Edits to a nanobody against a Nocardioides winged helix-turn-helix protein

Target, a winged helix-turn-helix domain-containing protein from Nocardioides, possibly a single domain of it: MPRIARPDLPDVVEQAVEVFGARVRVALLRALNEHGPCTKAELHRLLGGSEANLHTHLMALEQAGVVRADPPRSDESGPVIRRYTVEHGQVEVLLEALGQAVRAPR

Starting nanobody, numbered sequentially along the chain: QVQLQESGGGLVQAGGSLRLSCVASGRSISNDYNVWFRQAPGKERKFVAAIQKDYLLYAESVKGRFTISRDNAKNTVHLQMNSLKPEDTAVYYCHSYDPAYRAAYWGKGTQVTVSS

Computed backbone of the complex, before any changes:
Amino acid sequence: MPRIARPDLPDVVEQAVEVFGARVRVALLRALNEHGPCTKAELHRLLGGSEANLHTHLMALEQAGVVRADPPRSDESGPVIRRYTVEHGQVEVLLEALGQAVRAPR
Amino acid sequence: QVQLQESGGGLVQAGGSLRLSCVASGRSISNDYNVWFRQAPGKERKFVAAIQKDYLLYAESVKGRFTISRDNAKNTVHLQMNSLKPEDTAVYYCHSYDPAYRAAYWGKGTQVTVSS
């Protein structure tokens, strides 16, 4: 049986895989690009699914730097309504890195 | 307070060279993803080149002509631009992303104009 070894990839490529390797994360980025700043409730209305699962994906996107929450996160002290926006600079870096990692060398 | 300041832009004839610099103040950028973007009139901002440690990434349109580098002692990122073409005419922006603190910084840009 053939096997797929996980190669050592540059950190930026691993980060791109984590961000773009999930359908919900791509859908979240698309929704934010299309609609501008959105709350979690607005994104949930647009995309469906469970709110807990959506929160998990938004946290991962924020941790990867591809979205920003306003107000910013600090010590969690209670419910805060946050609006999320795309960090386009980081998205472009991850897209370019991923694309070059998968394209044939020239 | 973190600031990025680009310099080195100007008017140059096709085939010429320019060297852009982006000096950072307020924090060290040595562990950041350091990126150059450019924006031509009426177009979207486009990726040009990035450096993180020894990892280098170039847009296909600039490979072999542009070289990104970093001088950590001077807290400065450079973009050496050779064999310039009119299509390289744009405002060039310095960008620094700190993955540890999830913070992004942008310079105000420097104009590069390549005449035929």
């Amino acid at each position: 049986m053939p096997r797929i070894a996980r190669p050592d990839l540059p950190d930026v490529v691993e980060q791109a895989v984590e961000v773009f390797g999930a359908r919900v994360r791509v859908a979240l980025l698309r929704a934010l690009n299309e609609h501008g700043p959105c709350t979690k409730a607005e994104l949930h209305r647009l995309l469906g699914g469970s709110e807990a699962n959506l929160h998990t994906h938004l946290m991962a996107l924020e941790q990867a730097g591809v979205v920003r929450a306003d107000p910013p996160r600090s010590d969690e002290s209670g419910p805060v309504i946050r609006r999320y926006t795309v960090e386009h600079g980081q998205v472009e870096v991850l897209l370019e890195a991923l694309g070059q990692a998968v394209r044939a060398p020239r | 307070q973190v600031q990025l300041q680009e310099s080195g832009g100007g008017l140059v004839q096709a085939g010429g060279s320019l060297r852009l610099s982006c000096v950072a103040s307020g924090r060290s950028i040595s562990n950041d993803y350091n990126v150059w973007f450019r924006q031509a009139p009426g177009k979207e901002r486009k990726f040009v080149a990035a450096i993180q440690k020894d990892y280098l990434l170039y847009a296909e349109s600039v490979k072999g002509r542009f070289t990104i580098s970093r001088d950590n002692a001077k807290n400065t990122v450079h973009l050496q631009m050779n064999s310039l073409k009119p299509e390289d005419t744009a405002v060039y922006y310095c960008h620094s992303y700190d993955p540890a603190y999830r913070a992004a910084y942008w310079g105000k840009g420097t104009q590069v104009t390549v005449s035929s």

All structures and outcomes below were computed, and none was measured in an experiment.

1. The first round combined Y33->R in CDR1 with Y97->W and R102->H in CDR3. Computed binding went up, and this design became the incumbent. R33 kept the tyrosine's contacts with target V12 and Q15 and added a hydrogen bond to target Q90, as did binder H95. W97 traded hydrogen bonds to the backbone of target A64 and G65 for packing along Q63 to G65, while H102 reached target E62 as well as Q63. No single edit could be credited.

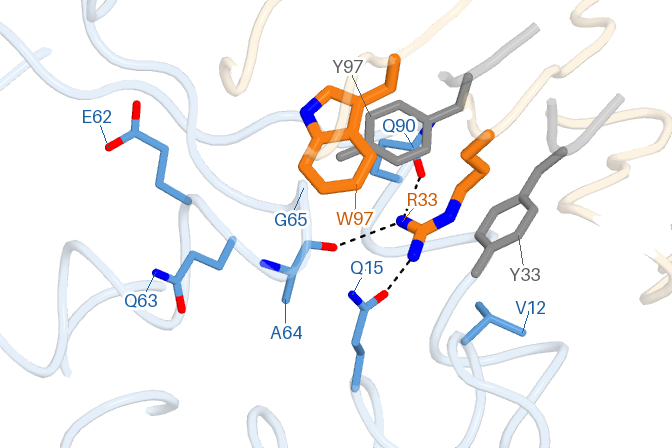
Y97->W and Y33->R near target V12, Q15, Q63 to G65 and Q90, with old side chains gray, new ones orange and target residues blue. The close-ups each come from a single predicted structure, whose polar contacts are dashed; some don't hold up in repeat predictions, and the text doesn't count them.

2. Y58->W, in CDR2, left computed binding about the same, and the incumbent stayed. Y58 had bonded to target Q100 through its backbone. W58 only grazed target E96 and Q100, but the backbone of binder L56 took up a bond to Q100, which may have compensated.

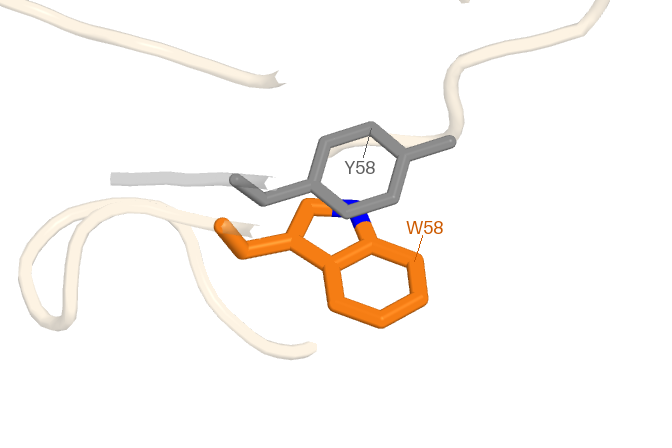
Y58->W, with no target residue near enough to draw.

3. With R33->T and H95->A, the nanobody was predicted to bind more weakly, and both edits were dropped. Neither short side chain held a steady contact, so the hydrogen bonds from these positions to target Q15 and Q90 disappeared. Threonine and alanine probably lacked the reach for these helical glutamines.

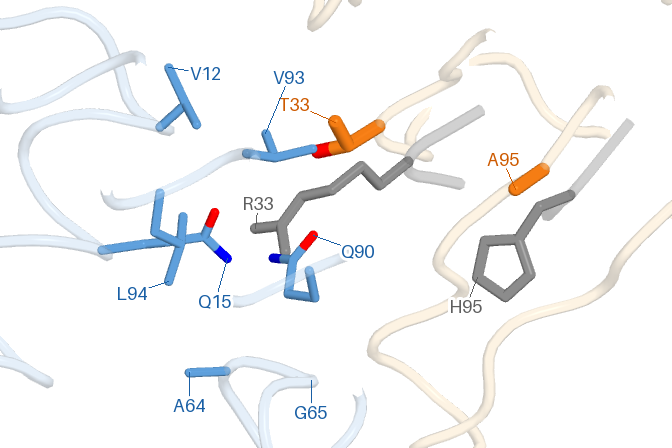
R33->T and H95->A near target V12, Q15, Q90 and V93.

4. H102->L, in CDR3, raised computed binding and was carried forward. Leucine lay against target E62 and Q63 just as histidine had, so the contacts did not explain the gain. One possibility was that an aliphatic side chain fitted better against the methylene groups of these polar residues.

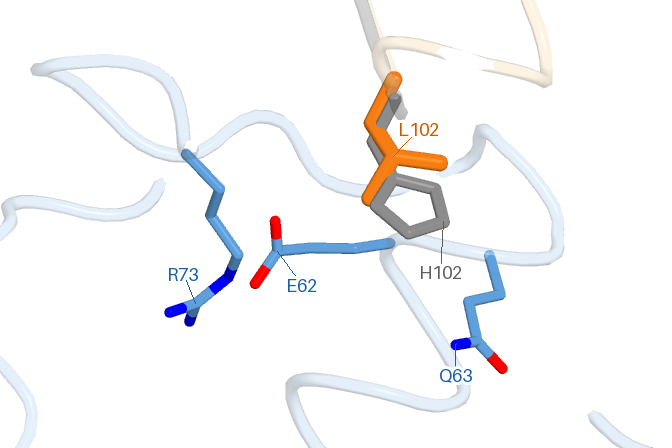
H102->L near target E62, Q63 and R73.

5. Y55->F and Y58->W in CDR2 were tried with L102->Y. Computed binding fell sharply, and the incumbent was retained. F55 extended its packing from target P10 and V12 to V13 and A97, but Y102 lost target E62, W58 lost the backbone bond to target Q100, and framework F47 left target E92. Since Y58->W alone had been neutral, suspicion fell on the other edits or their combination.

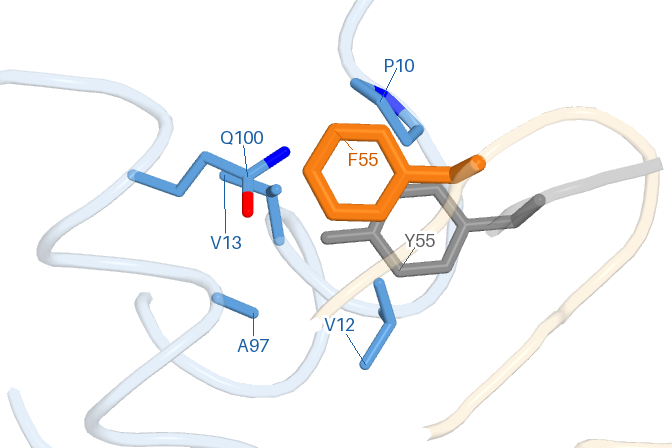
Y55->F near target P10, V12, V13 and A97.

6. This round paired the reversion R33->Y with A100->S in CDR3. The design was predicted to bind much more weakly and was set aside. Tyrosine kept a hydrogen bond to target Q15 but lost arginine's bonds to target Q90 and the A64 backbone, and binder H95 also lost its bond to Q90. Binder position 100 had no steady contact before or after, making the loss of arginine the likelier cause.

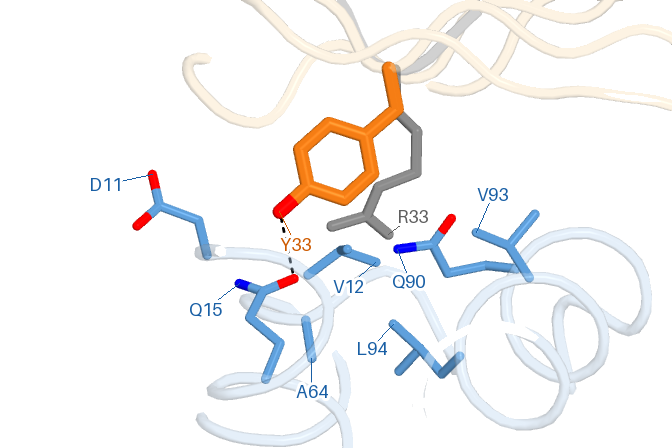
R33->Y near target V12, Q15, A64 and Q90.

7. R33->Y together with L102->Y brought a large drop in computed binding, and neither was kept. Y33 rested on target V12, Q90 and V93 without hydrogen bonding, and the bond from binder H95 to Q90 vanished again. Y102 stayed against target E62 and Q63 and even bonded to Q63, which evidently did not offset the losses.

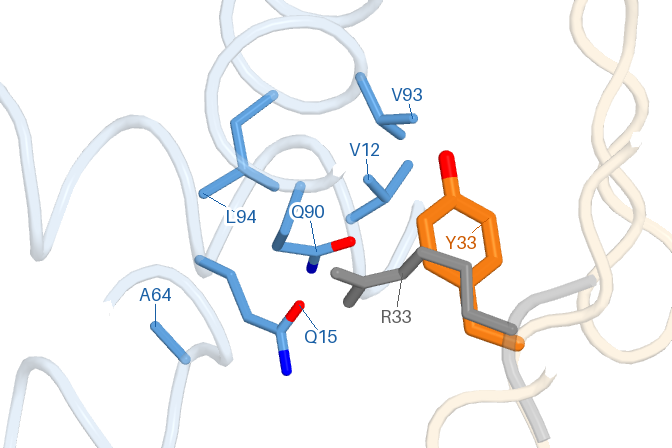
R33->Y near target V12, Q15, Q90 and V93.

8. R33->N, L57->P and L102->F sent computed binding far down, leaving the incumbent in place. The nanobody could not be positioned reliably, so no new contacts could be read. In CDR2, L57 had covered target E96, A97 and Q100 along a helix. Proline may have distorted the binder's backbone there, but the three edits could not be separated.

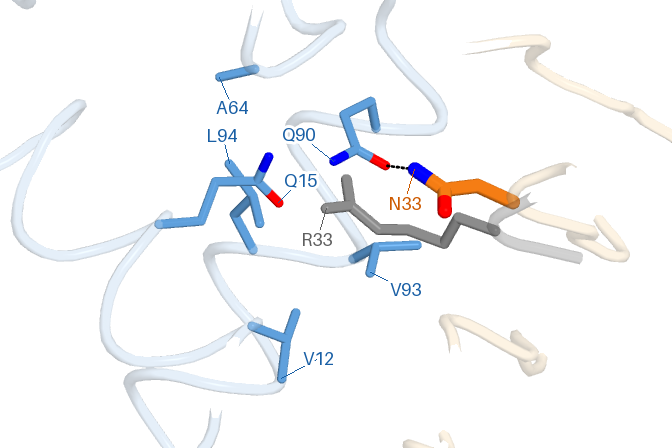
R33->N near target V12, Q15, A64 and Q90.

9. After D32->N in CDR1 and Q52->Y in CDR2, the nanobody was predicted to bind more tightly and became the new incumbent. Y52 packed against target V12, which glutamine had only brushed, while binder R33 shifted its packing from V12 to target Q90. Binder position 32 made no steady contact in either form. Covering the nonpolar valine was a plausible source of the gain, although removing a negative charge may also have mattered.

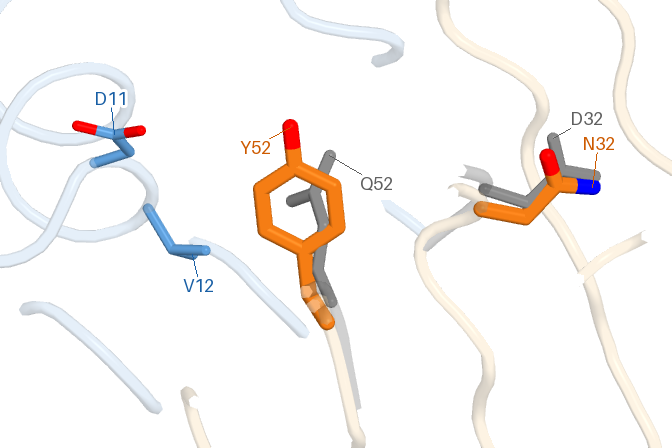
Q52->Y and D32->N near target D11 and V12.

10. Computed binding went down with R33->K and Y58->A, and the pair was discarded. Lysine preserved the bonds to target Q90 and the A64 backbone and added one to Q15, while A58 kept its backbone bond to target Q100. The losses lay elsewhere, as binder W97 left target Q63 and A64 and binder H95 left target G89. A new salt bridge from binder K53 to target D11 did not make up for the change.

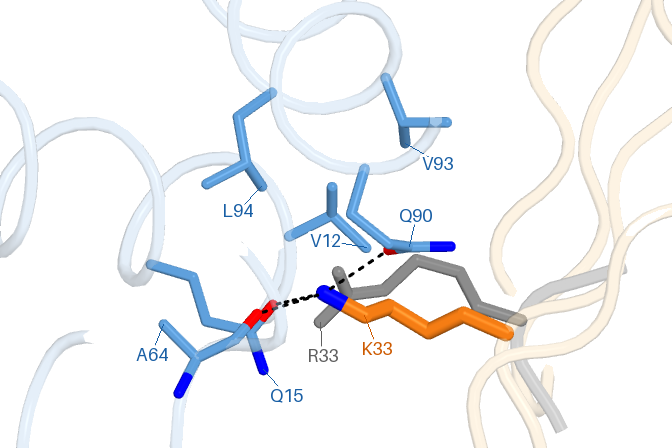
R33->K near target Q15, A64 and Q90.

11. A59->L, in CDR2, made no appreciable difference to computed binding and was not adopted. Alanine had only skimmed target E96 and Q100, and leucine found no steady partner, suggesting that this position lay at the margin of the interface.

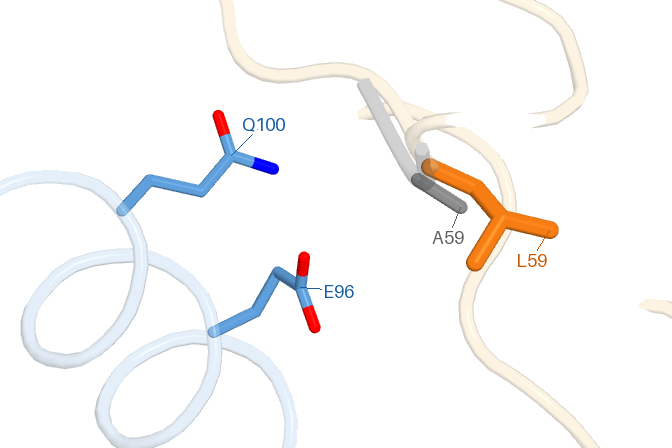
A59->L near target E96 and Q100.

12. R33->S was combined with the reversion Y52->Q. Much weaker binding was predicted, and the incumbent stood. Serine lost the bonds to target Q90 and the A64 backbone, and glutamine scarcely reached target V12. Binder H95 lost its bond to Q90, and binder A104 and W106 lost contacts with target E87, suggesting that the disruption spread beyond the edited sites.

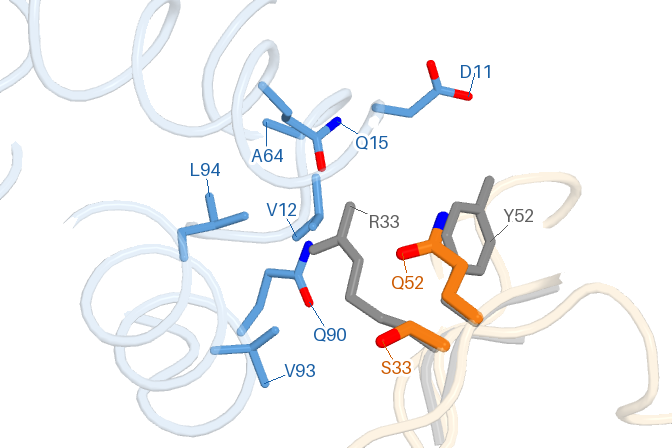
R33->S and Y52->Q near target V12, A64, Q90 and V93.

13. With Y58->I, computed binding held roughly steady, and the tyrosine was kept. Isoleucine made the same hydrogen bond to target Q100. That bond came from the binder's main chain, which probably explained why the aromatic ring was dispensable.

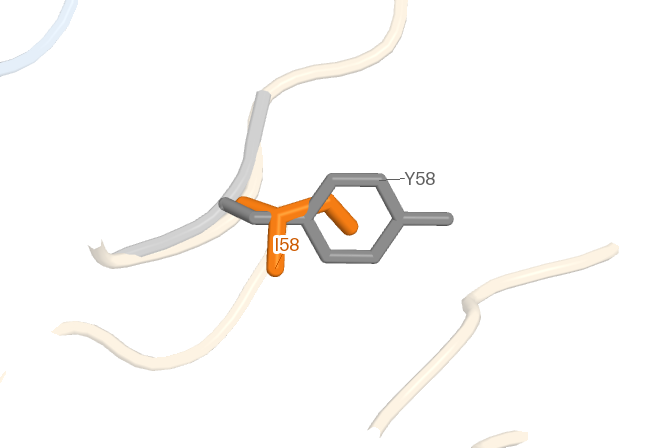
Y58->I, with no target residue within drawing range.

14. Y55->Q and L102->I lowered computed binding and were not carried forward. Q55 still lay against target P10 and V12 and added a bond to the V12 backbone, and I102 retained target E62 and Q63. However, binder Y52 came away from V12, and framework K63 lost its bond to target Q100. Poorer nonpolar coverage of V12 may have contributed, as may the altered branching at binder position 102.

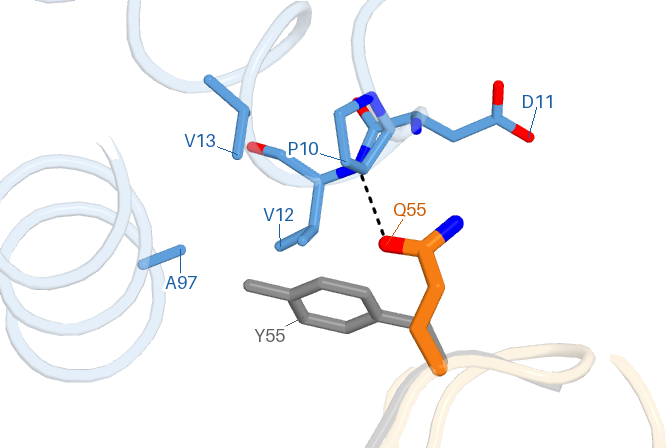
Y55->Q near target P10, V12 and V13.

15. Y52->L and Y58->S, both in CDR2, left computed binding essentially level, so the incumbent remained. Leucine packed on target V12 as tyrosine had, and serine retained the backbone bond to target Q100, although binder L57 and K63 lost contacts on that helix. The result suggested that position 52 needed nonpolar bulk but not necessarily a ring.

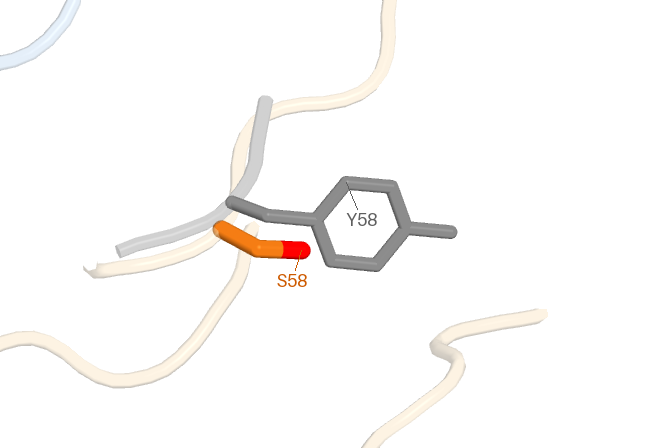
Y58->S, with no target residue close enough to appear.

16. The design carrying R33->Q and Y52->K was predicted to bind more weakly and was not kept. Q33 still bonded to target Q90 but no longer to the A64 backbone, and binder H95 lost its contacts with target G89 and Q90. K52 made no steady contact, consistent with a charged side chain being a poor partner for target V12.

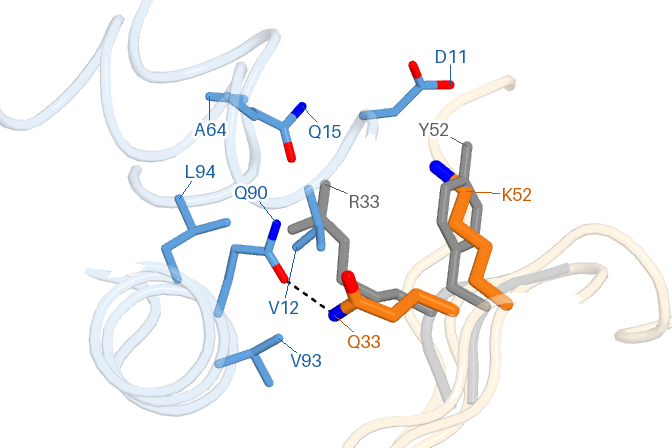
R33->Q and Y52->K near target V12, A64, Q90 and V93.

17. Three CDR2 edits, Y52->E, Y55->I and A59->L, brought computed binding down, and none was retained. E52 hardly met target V12, and I55 held only target P10. Binder R33 picked up V12 but lost its bond to the target A64 backbone. As A59->L alone had been neutral, removal of the two tyrosines from V12 was the likelier cause.

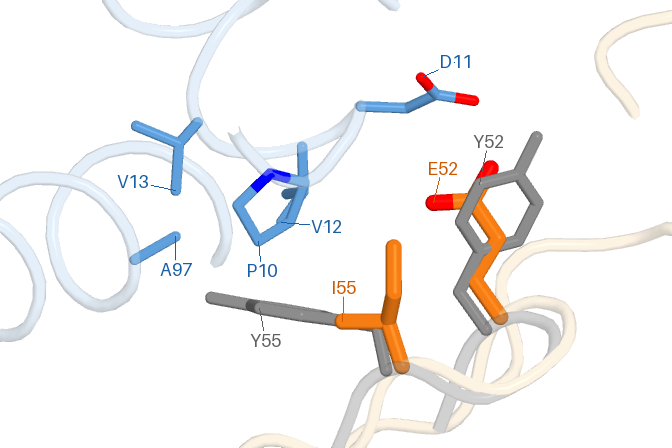
Y55->I and Y52->E near target P10, D11 and V12.

18. W97->V, L102->H and A104->K, all in CDR3, caused a steep fall in computed binding and were dropped. No dependable binding geometry emerged. Valine probably could not replace the broad ring that had spanned target Q63, A64, G65 and Q90. However, the round also undid the favorable leucine and put a long side chain where alanine had met target E87, so the cause remained unresolved.

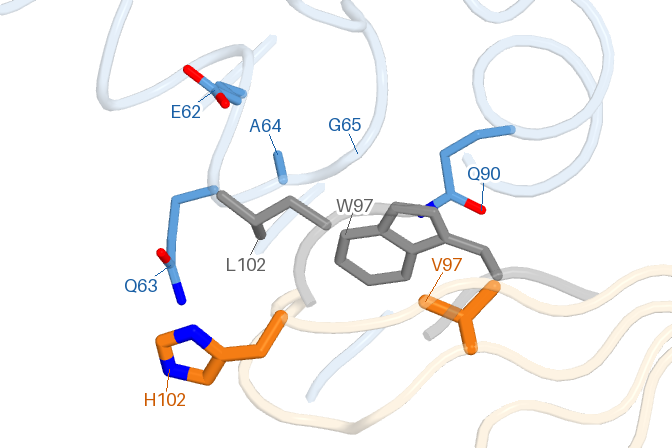
W97->V and L102->H near target E62 to G65 and Q90.

The best design overall was the incumbent from round 9, carrying D32->N, Y33->R, Q52->Y, Y97->W and R102->L. It was predicted to bind far more tightly than the starting nanobody, with a confidently modelled interface.

Final sequence: QVQLQESGGGLVQAGGSLRLSCVASGRSISNNRNVWFRQAPGKERKFVAAIYKDYLLYAESVKGRFTISRDNAKNTVHLQMNSLKPEDTAVYYCHSWDPAYLAAYWGKGTQVTVSS

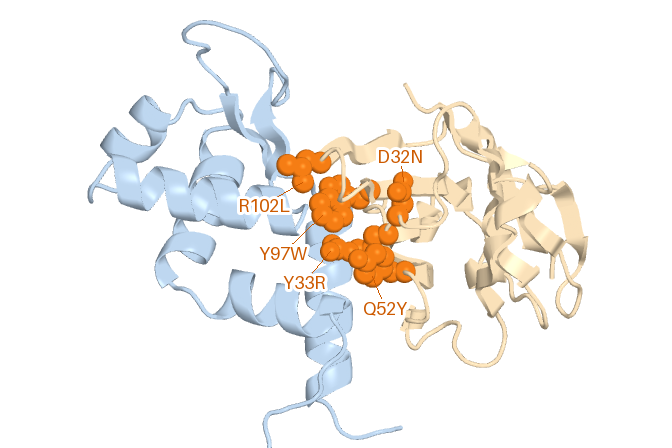
The final complex, with the target pale blue, the binder pale orange and side chains that differ from the start as orange spheres.

The predictions favored a polar center flanked by nonpolar packing. At the center, binder R33 bonded to target Q90 and the A64 backbone, while binder H95 also engaged Q90. Every design that replaced the arginine, even with lysine, had weaker predicted binding, although each carried other edits too. In CDR3, the favored side chains were a broad tryptophan at 97, over target Q63 to G65, and leucine at 102, against target E62 and Q63.

In CDR2, the predictions favored tyrosine or leucine at 52 to cover target V12, and tyrosine at 55 over target P10 and V12. Binder L57 lay along target E96, A97 and Q100, and binder V35, F37, F47 and W106, never edited, added packing from target G89 to E96. Binder positions 58 and 59 tolerated substitution but offered no gain.

The combinations to avoid, on these predictions, contained short or aromatic residues at binder position 33, charged or small polar residues at 52, proline at 57, valine at 97, or tyrosine or phenylalanine at 102. None of these was tested alone, so each remained a suspect rather than an established cause.